# Designing a minibinder for a DUF4288 protein

The site in this study poses a mixed chemical problem. Much of it is strand and loop, where backbone groups offer hydrogen bonds, aromatic side chains offer surfaces to cover, and acidic and basic residues lie side by side. A helical binder has to present suitable partners for all of these from a fairly rigid frame. The target was a DUF4288 domain-containing protein from Actinomycetes, possibly a single domain of it, and the binder had 74 residues.

Target sequence: MASTYIAILLTRATSDADGYEPLYAEDFVLVTADGEEEARDKALAHGRAQETSYENDRGERITWKLLRVVDVSEVLDGSLGDGADLYSRHFRNYEAYRAFEPLLSGESL

Starting binder: SKKKITREFVERLFEEFIERLKEEGGLDDFEEAEQLIHEYLKKFIEENGMDSEDSDILFALLFKYLQRFFEENQ

Co-folded model of the target and the binder:
Amino acid sequence: MASTYIAILLTRATSDADGYEPLYAEDFVLVTADGEEEARDKALAHGRAQETSYENDRGERITWKLLRVVDVSEVLDGSLGDGADLYSRHFRNYEAYRAFEPLLSGESL
Amino acid sequence: SKKKITREFVERLFEEFIERLKEEGGLDDFEEAEQLIHEYLKKFIEENGMDSEDSDILFALLFKYLQRFFEENQ
């Protein structure tokens, strides 16, 4: 019986252009699978299929690659309505989180 | 506070681009659509004076939307 999983994909844009600073993206995607192993395989295939390249406005050739499937977690709420819990991650080191999260940018609680 | 590129903004921009492609008959060829969106974005970025950080994100999102659009409409 198939279940719904959320997968977290880490991707990176690079270029051979001088001075290009890599850009990273964290994608949260849903997959339907019979178990975590199949879910992980589907997530990997999805991330590979989305790899692409293009030229930006400065003529730099940009290539997006999947770096890894960071996590795959079953969505236990059978309905995707208001208040559905999709993903949880627990940690104790707030200062590390604060330093990383661009939307917090060193803000104090 | 820095102006953010929001999902709502990107979606509206993409919808405008797709309507233009429909009028010009460019929806049959991904490579042609890719070239047209590149020209459109370059003009948009120049006219709005966007910095490279914002323009890089805009390009990433719109090309992802374009790829998804063609996959869904094949």

Every structure and outcome here is a prediction, presumably a reasonable guess, and none was measured.

In the starting model, the binder's second helix placed His38 against target Glu55 and Ile45 against target Asp57. Its third helix covered target Tyr54 with Phe59 and Phe63, and target Trp64 with Ala60. Binder Asp56 and Lys64 formed salt bridges with target Arg58 and Asp27, respectively. Edits always refer to the binder, and each design was built from and compared with the running best, initially this starting sequence.

## Design 1: S52K/F59H/E71R

S52K/F59H/E71R was predicted to bind worse than the start. Binder Ser52 had only grazed target Arg58, whereas the lysine lay against it, bringing positive charges together. His59 kept the phenylalanine's contacts with target Tyr54 and Asn56 but lost Asp57. Position 71 had no consistent partner before or after. Repulsion and lost packing were both plausible costs, but this design could not separate them.

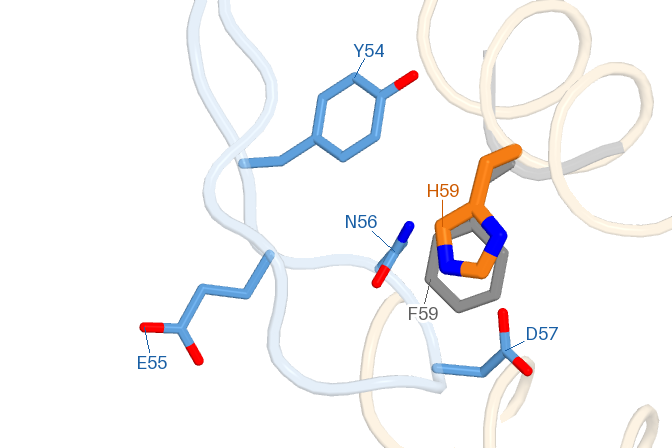
F59H beside target Tyr54, Glu55, Asn56 and Asp57, with the old side chain gray, the new one orange and target residues blue. In every panel, a dashed line is a polar contact in that particular model; the text goes by what most predictions agree on, which may be fewer bonds.

## Design 2: F59H

With F59H alone, computed binding went down. Binder Phe59, in the third helix, had rested across target Tyr54, Asn56 and Asp57, and with histidine the model could not place the binder reliably. In this sequence, the smaller, more polar ring apparently did not make up for the phenyl ring's packing.

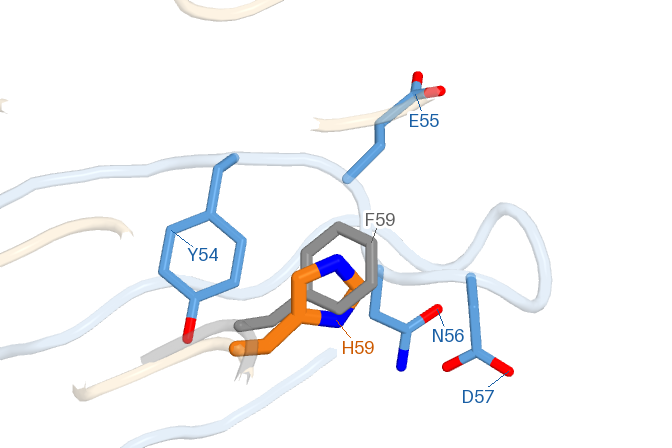
F59H with target Tyr54, Glu55, Asn56 and Asp57.

## Design 3: F59L

F59L was expected to be a much weaker binder. No dependable arrangement of the complex emerged. Leucine is hydrophobic but branched, which suggests that covering target Tyr54, Asn56 and Asp57 depended on shape, perhaps a flat ring, more than on greasiness alone.

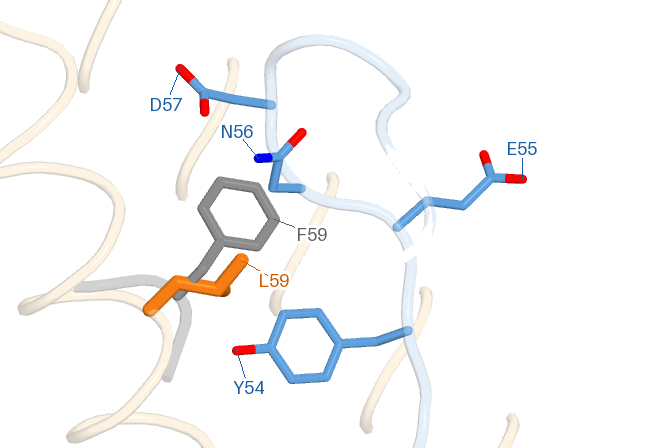
F59L near target Tyr54, Glu55, Asn56 and Asp57.

## Design 4: E71R

E71R was predicted to be tolerated, with little change in binding. Binder Glu71, near the end of the third helix, had no lasting target contact, and arginine only brushed target Gln50. So slight a touch presumably added little, and the start remained the running best.

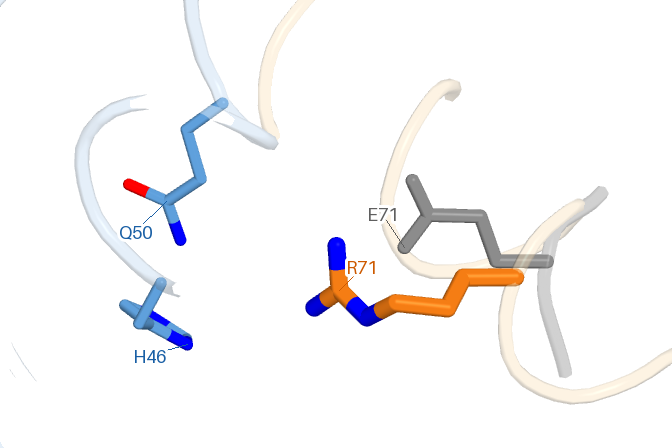
E71R with target His46 and Gln50.

## Design 5: K4E

Computed binding stayed about level with K4E. Neither lysine nor glutamate at this position in the binder's N-terminal loop engaged the target consistently, which probably explains why reversing the charge mattered so little. The edit was not kept.

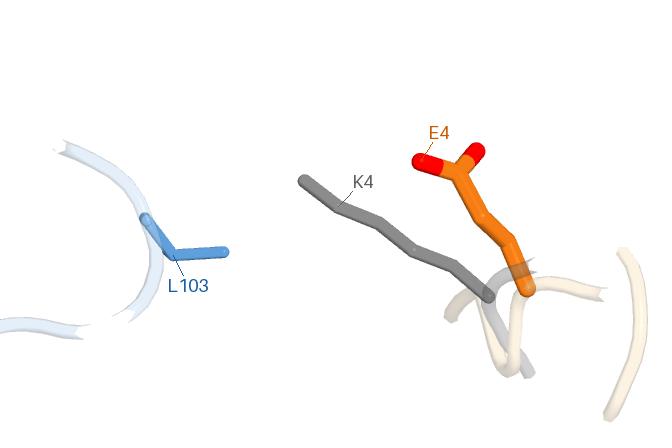
K4E with target Leu103.

## Design 6: E34K/H38E/F59H

E34K/H38E/F59H was predicted to be damaging. Binder Glu34 had skimmed target Ser53 and Tyr54, while His38 had hydrogen-bonded to the backbone of target Glu55. The variant's placement was too uncertain to reveal new contacts. F59H had already lowered computed binding alone, so the result said little about the other two edits.

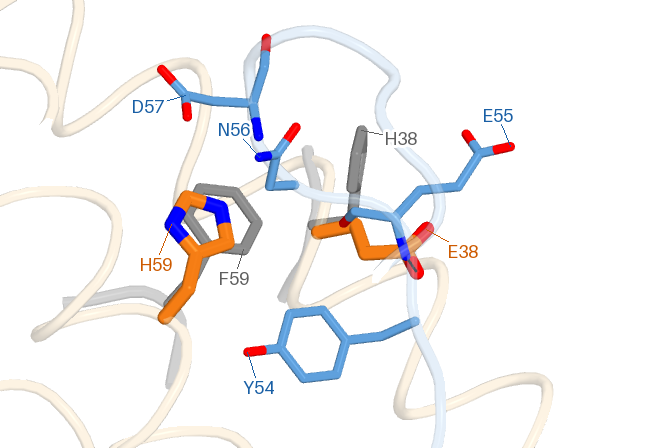
F59H and H38E beside target Tyr54, Glu55, Asn56 and Asp57.

## Design 7: H38E/Q67N/E71R

H38E/Q67N/E71R was predicted to bind better and became the running best. Binder Glu38 preserved the histidine's packing and backbone hydrogen bond at target Glu55. Binder Gln67 had bonded to the backbone of target Ala49, but the shorter Asn67 turned to target Thr52, and Arg71 took over Ala49, both bonding to its backbone and lying against it. Binder Lys42 also gained contact with target Asp57, and Lys64 with target Gln50.

Since E71R alone had been neutral, shortening residue 67 may have opened a place for the arginine. That was only an inference, and all three edits went forward together.

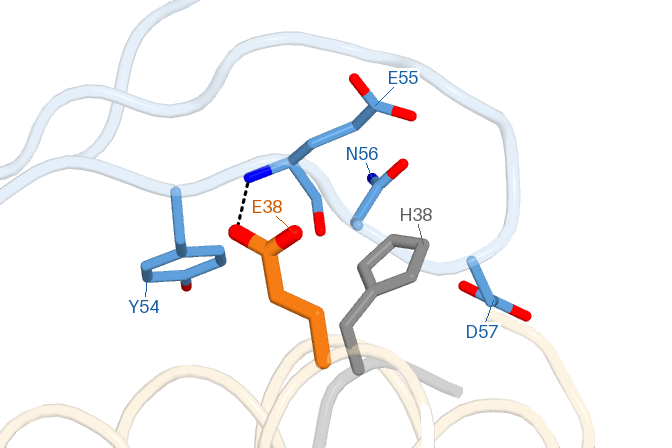
H38E with target Tyr54, Glu55, Asn56 and Asp57.

## Design 8: E38M/D56N/F59P

Computed binding fell steeply with E38M/D56N/F59P, and the model found no convincing complex. Methionine lacked the carboxylate of binder Glu38, asparagine removed the charge paired with target Arg58, and proline replaced the ring over target Tyr54. Proline also tends to disrupt helices. Any of these could have contributed.

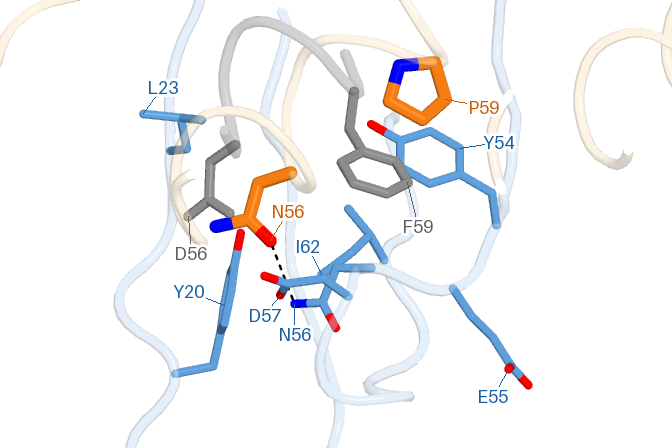
D56N and F59P among target Tyr20, Leu23, Tyr54, Glu55, Asn56, Asp57 and Ile62.

## Design 9: F63L

F63L was predicted to be severely damaging. Binder Phe63, a helical turn beyond position 59, had leaned on target Tyr54, and leucine left the binder's position unresolved. Because the edit came alone, it gave strong evidence that this position mattered, probably through the broad contact between aromatic rings.

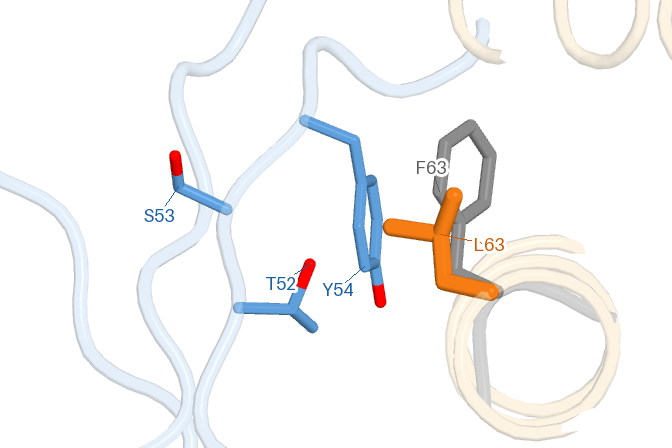
F63L, with the variant laid onto the earlier design's pose, beside target Thr52, Ser53 and Tyr54.

## Design 10: D56E

D56E was expected to be a weaker binder. Binder Asp56 had paired with target Arg58 while sitting near the like charge of target Asp57. Glutamate kept the salt bridge, escaped that neighbour, touched target Tyr20 and Leu23, and hydrogen-bonded to Tyr20. These contacts looked favorable and did not explain the loss, a reminder that a busier interface need not be a better one.

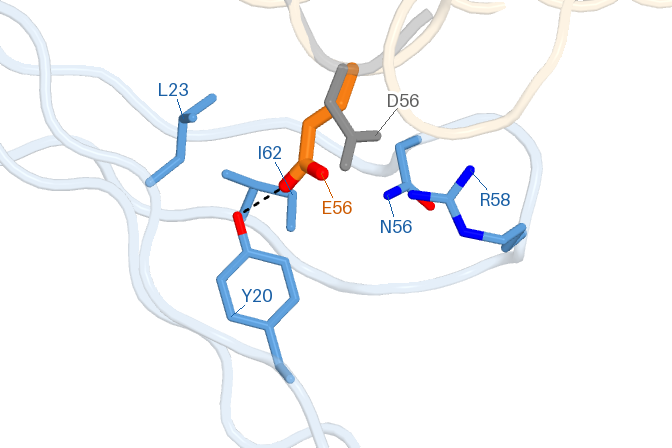
D56E with target Tyr20, Leu23, Asn56, Arg58 and Ile62.

## Design 11: I45N/A60S/R71H

I45N/A60S/R71H was predicted to bind far worse, with no trustworthy placement. Binder Ile45 had touched target Asp57, Ala60 had sat against target Trp64 while bonding through backbone to target Tyr54, and Arg71 had held target Ala49. Making two nonpolar side chains polar could have spoiled packing, and histidine lacks arginine's reach, but no single cause was isolated.

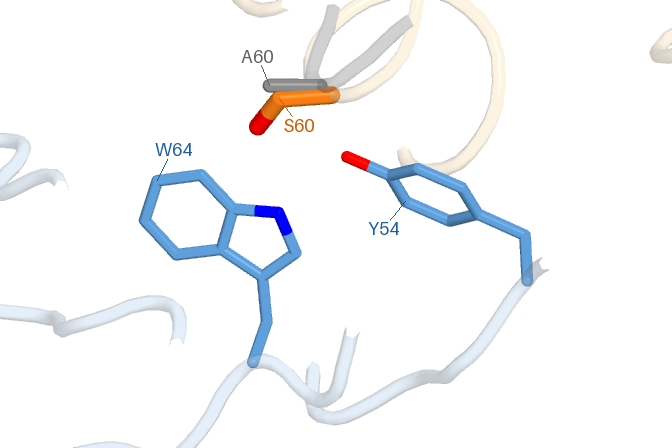
A60S, with the variant laid onto the earlier design's pose, near target Tyr54 and Trp64.

## Design 12: S55A/D56S/F59W

A large drop in computed binding followed S55A/D56S/F59W, and the complex became uncertain. Binder Ser55 had only lightly touched target Asp57 and Arg58. Serine at 56 could not sustain the salt bridge to Arg58, and tryptophan at 59 may have been too bulky for the surface around target Tyr54. Their separate effects remained unknown.

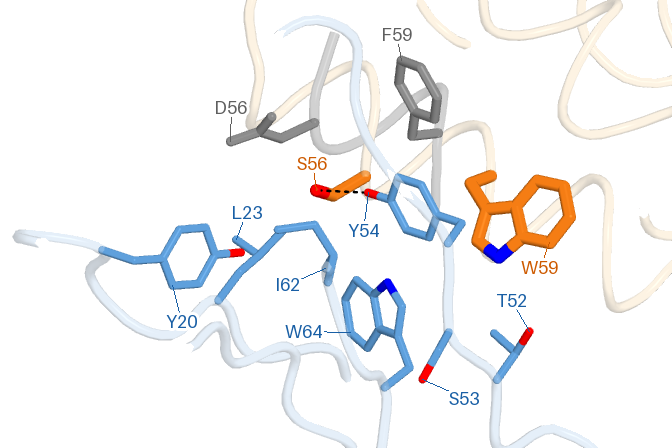
D56S and F59W among target Tyr20, Leu23, Thr52, Ser53, Tyr54, Ile62 and Trp64.

## Design 13: K42Y/S52D/A60I

K42Y/S52D/A60I was expected to be a far weaker binder, and it had no well-defined position on the target. Tyrosine removed the charge with which binder Lys42 had paired with target Glu55, and isoleucine may have crowded target Trp64 where alanine had fitted. An aspartate at 52 might have suited nearby target Arg58, but any benefit was hidden in the combination.

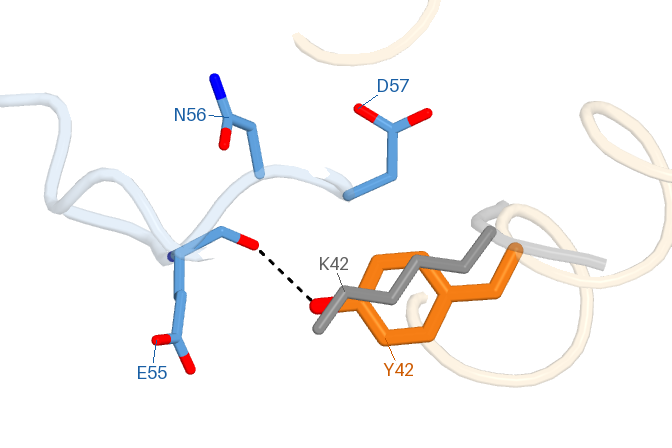
K42Y beside target Glu55, Asn56 and Asp57.

## Design 14: E34K

E34K was predicted to bind much better and became the running best. Binder Glu34, in the second helix, had made only glancing contact with target Ser53 and Tyr54, whereas lysine hydrogen-bonded to the Ser53 backbone. A likely reason is that lysine can donate a hydrogen bond to a backbone carbonyl, which a charged glutamate cannot.

Binder Ser55 also gained a bond to target Arg58. The gain came despite losing the links from binder Ala60 to target Tyr54, Lys64 to target Gln50, and Asn67 to target Thr52. E34K had been part of the weaker design 6, which shows how a combination can conceal a useful edit.

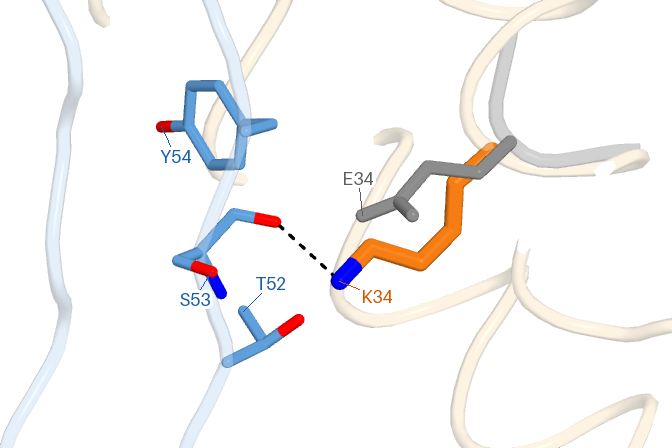
E34K with target Thr52, Ser53 and Tyr54.

## Design 15: R68K

R68K left computed binding essentially unchanged. This third-helix position had no regular target partner with either side chain, and the swap preserved its charge. The running best kept its arginine.

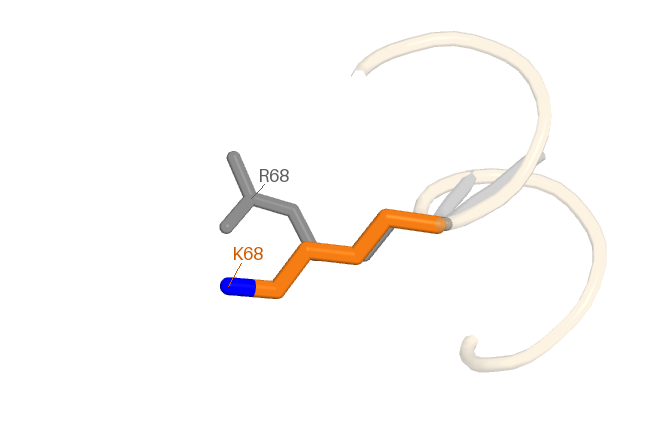
R68K, with no target residue close enough to be drawn.

## Design 16: I5L/F59H/R68K

Computed binding went up with I5L/F59H/R68K, making it the running best. Binder positions 5 and 68 stayed out of steady contact with the target. His59 retained the packing against target Tyr54, Asn56 and Asp57 and added a hydrogen bond to the Asp57 backbone, which a phenyl ring cannot make. Binder Lys34 gained a bond to target Thr52, while Ser55 lost its bond to target Arg58.

Every earlier design containing F59H had been predicted to bind worse. Perhaps the accumulated edits now held the histidine where its polar ring could be useful. It was not tested alone in this background, however, so a contribution from I5L or R68K could not be excluded.

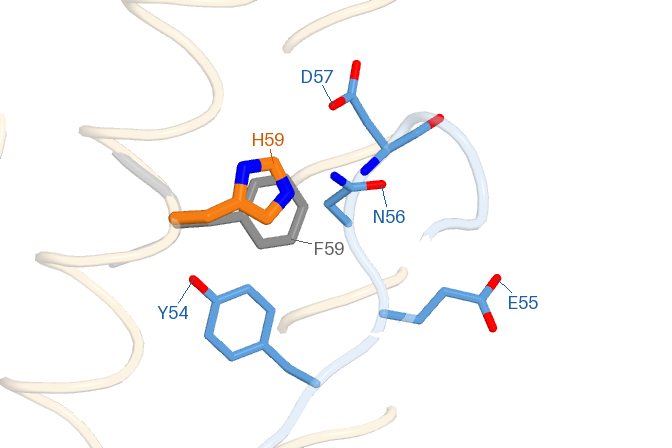
F59H against target Tyr54, Glu55, Asn56 and Asp57.

## Design 17: K2R/S52K/F63M

K2R/S52K/F63M was predicted to be highly damaging. Binder position 2 remained without a partner, and Lys52 again pressed its positive charge against target Arg58. Met63 still touched target Tyr54, but binder Glu38 lost its packing with target Tyr54 and Glu55, and Ser55 lost a bond to target Asp57. Charge repulsion and loss of the ring at 63 would fit designs 1 and 9, respectively, though neither was isolated here.

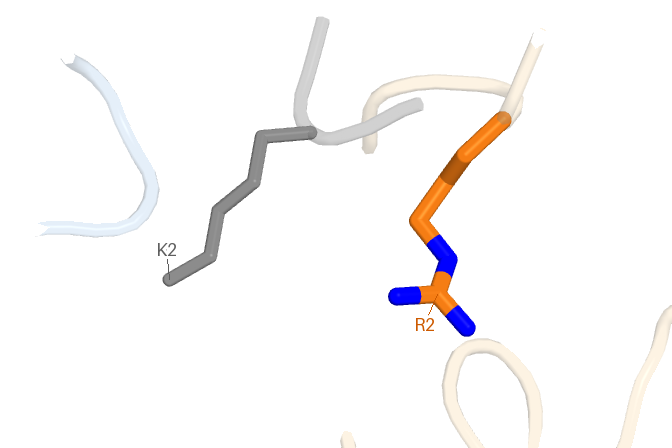
K2R, with the old binder laid onto the new pose and no target residue close enough to be drawn.

## Design 18: F30I/E38L/H59R

F30I/E38L/H59R was expected to bind far more weakly, and the model did not settle on a complex. Binder Phe30 had been in only marginal contact with target Thr52. Leucine could supply neither Glu38's hydrogen bond to the target Glu55 backbone nor the salt bridge it had by now formed with target Arg61. Arginine also removed the ring at 59, so several explanations were open.

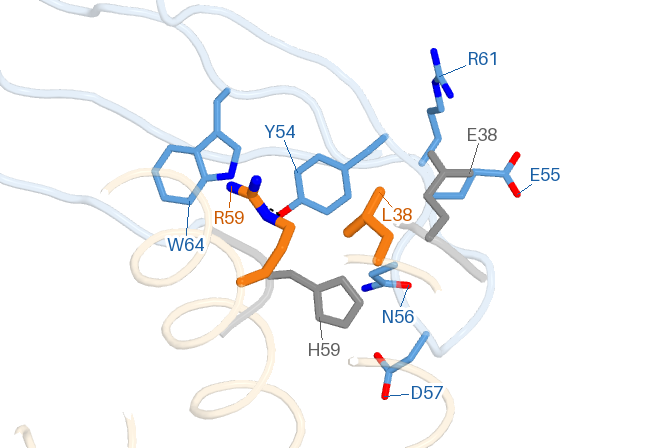
H59R and E38L among target Tyr54, Glu55, Asn56, Asp57, Arg61 and Trp64.

## Design 19: K2L/E38V/S52Y

Computed binding dropped sharply with K2L/E38V/S52Y, and the binder shifted on the target. Binder Leu2 and Tyr52 had no stable partners. Val38 still touched target Tyr54 but gave up Glu55 and Arg61. Binder Lys34 and His59 lost their bonds to the backbones of target Ser53 and Asp57, respectively, and His59 also lost its packing there.

New hydrogen bonds joined binder Gln35, Ser55 and Asp56 to target Ser53, Arg58 and Tyr20, in that order, but evidently did not compensate. Losing the polar anchor at 38 may have let the binder slide.

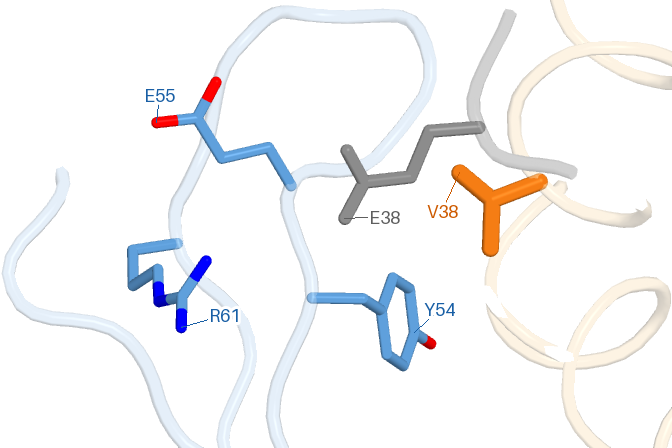
E38V beside target Tyr54, Glu55 and Arg61.

## The overall best design

Design 16 was the overall best, carrying I5L/E34K/H38E/F59H/Q67N/R68K/E71R. It was predicted to bind far better than the start, with a confidently modelled interface.

Final binder: SKKKLTREFVERLFEEFIERLKEEGGLDDFEEAKQLIEEYLKKFIEENGMDSEDSDILHALLFKYLNKFFRENQ

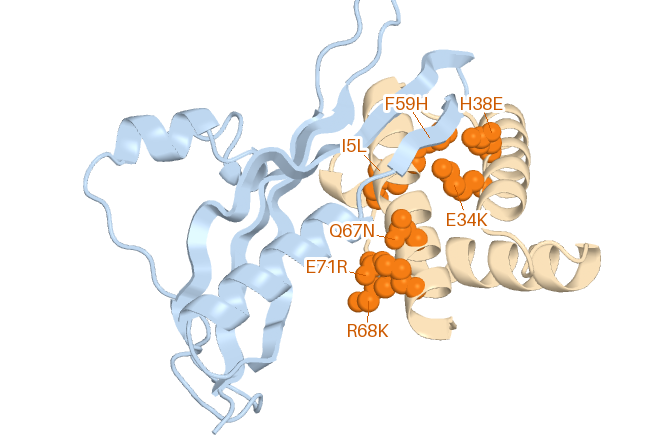
The whole final complex, with the target pale blue, the binder pale orange and side chains that differ from the start shown as orange spheres.

## What this target wants from a binder

The predictions favor a binder that follows the target from Thr52 to Asp57, covering Tyr54 and hydrogen-bonding to the backbone around it. On the binder's second helix, they favor lysine at 34, the clearest single gain, for reaching target Thr52 and Ser53. Position 38 appears to need a polar side chain, with glutamate engaging both the target Glu55 backbone and Arg61. Binder Lys42 and Ile45 rest against target Asp57.

On the third helix, the predictions favor phenylalanine at 63 and a modest aromatic ring at 59: phenylalanine in the starting sequence, histidine in the company of the later edits. Aspartate was preferred to glutamate at 56, opposite target Arg58. The best model also kept a small alanine at 60 against target Trp64, Ser55 bonded to target Asp57, Lys64 paired with target Asp27, and Asn67 and Arg71 at target Ala49 and Gln50, although these were not individually shown to be necessary.

The predictions argue most directly against leucine at binder positions 59 or 63. With less certainty, because the edits came in groups, they also argue against nonpolar side chains at 38, lysine at 52 beside target Arg58, removing the charge at 56, and making position 60 bulkier or more polar.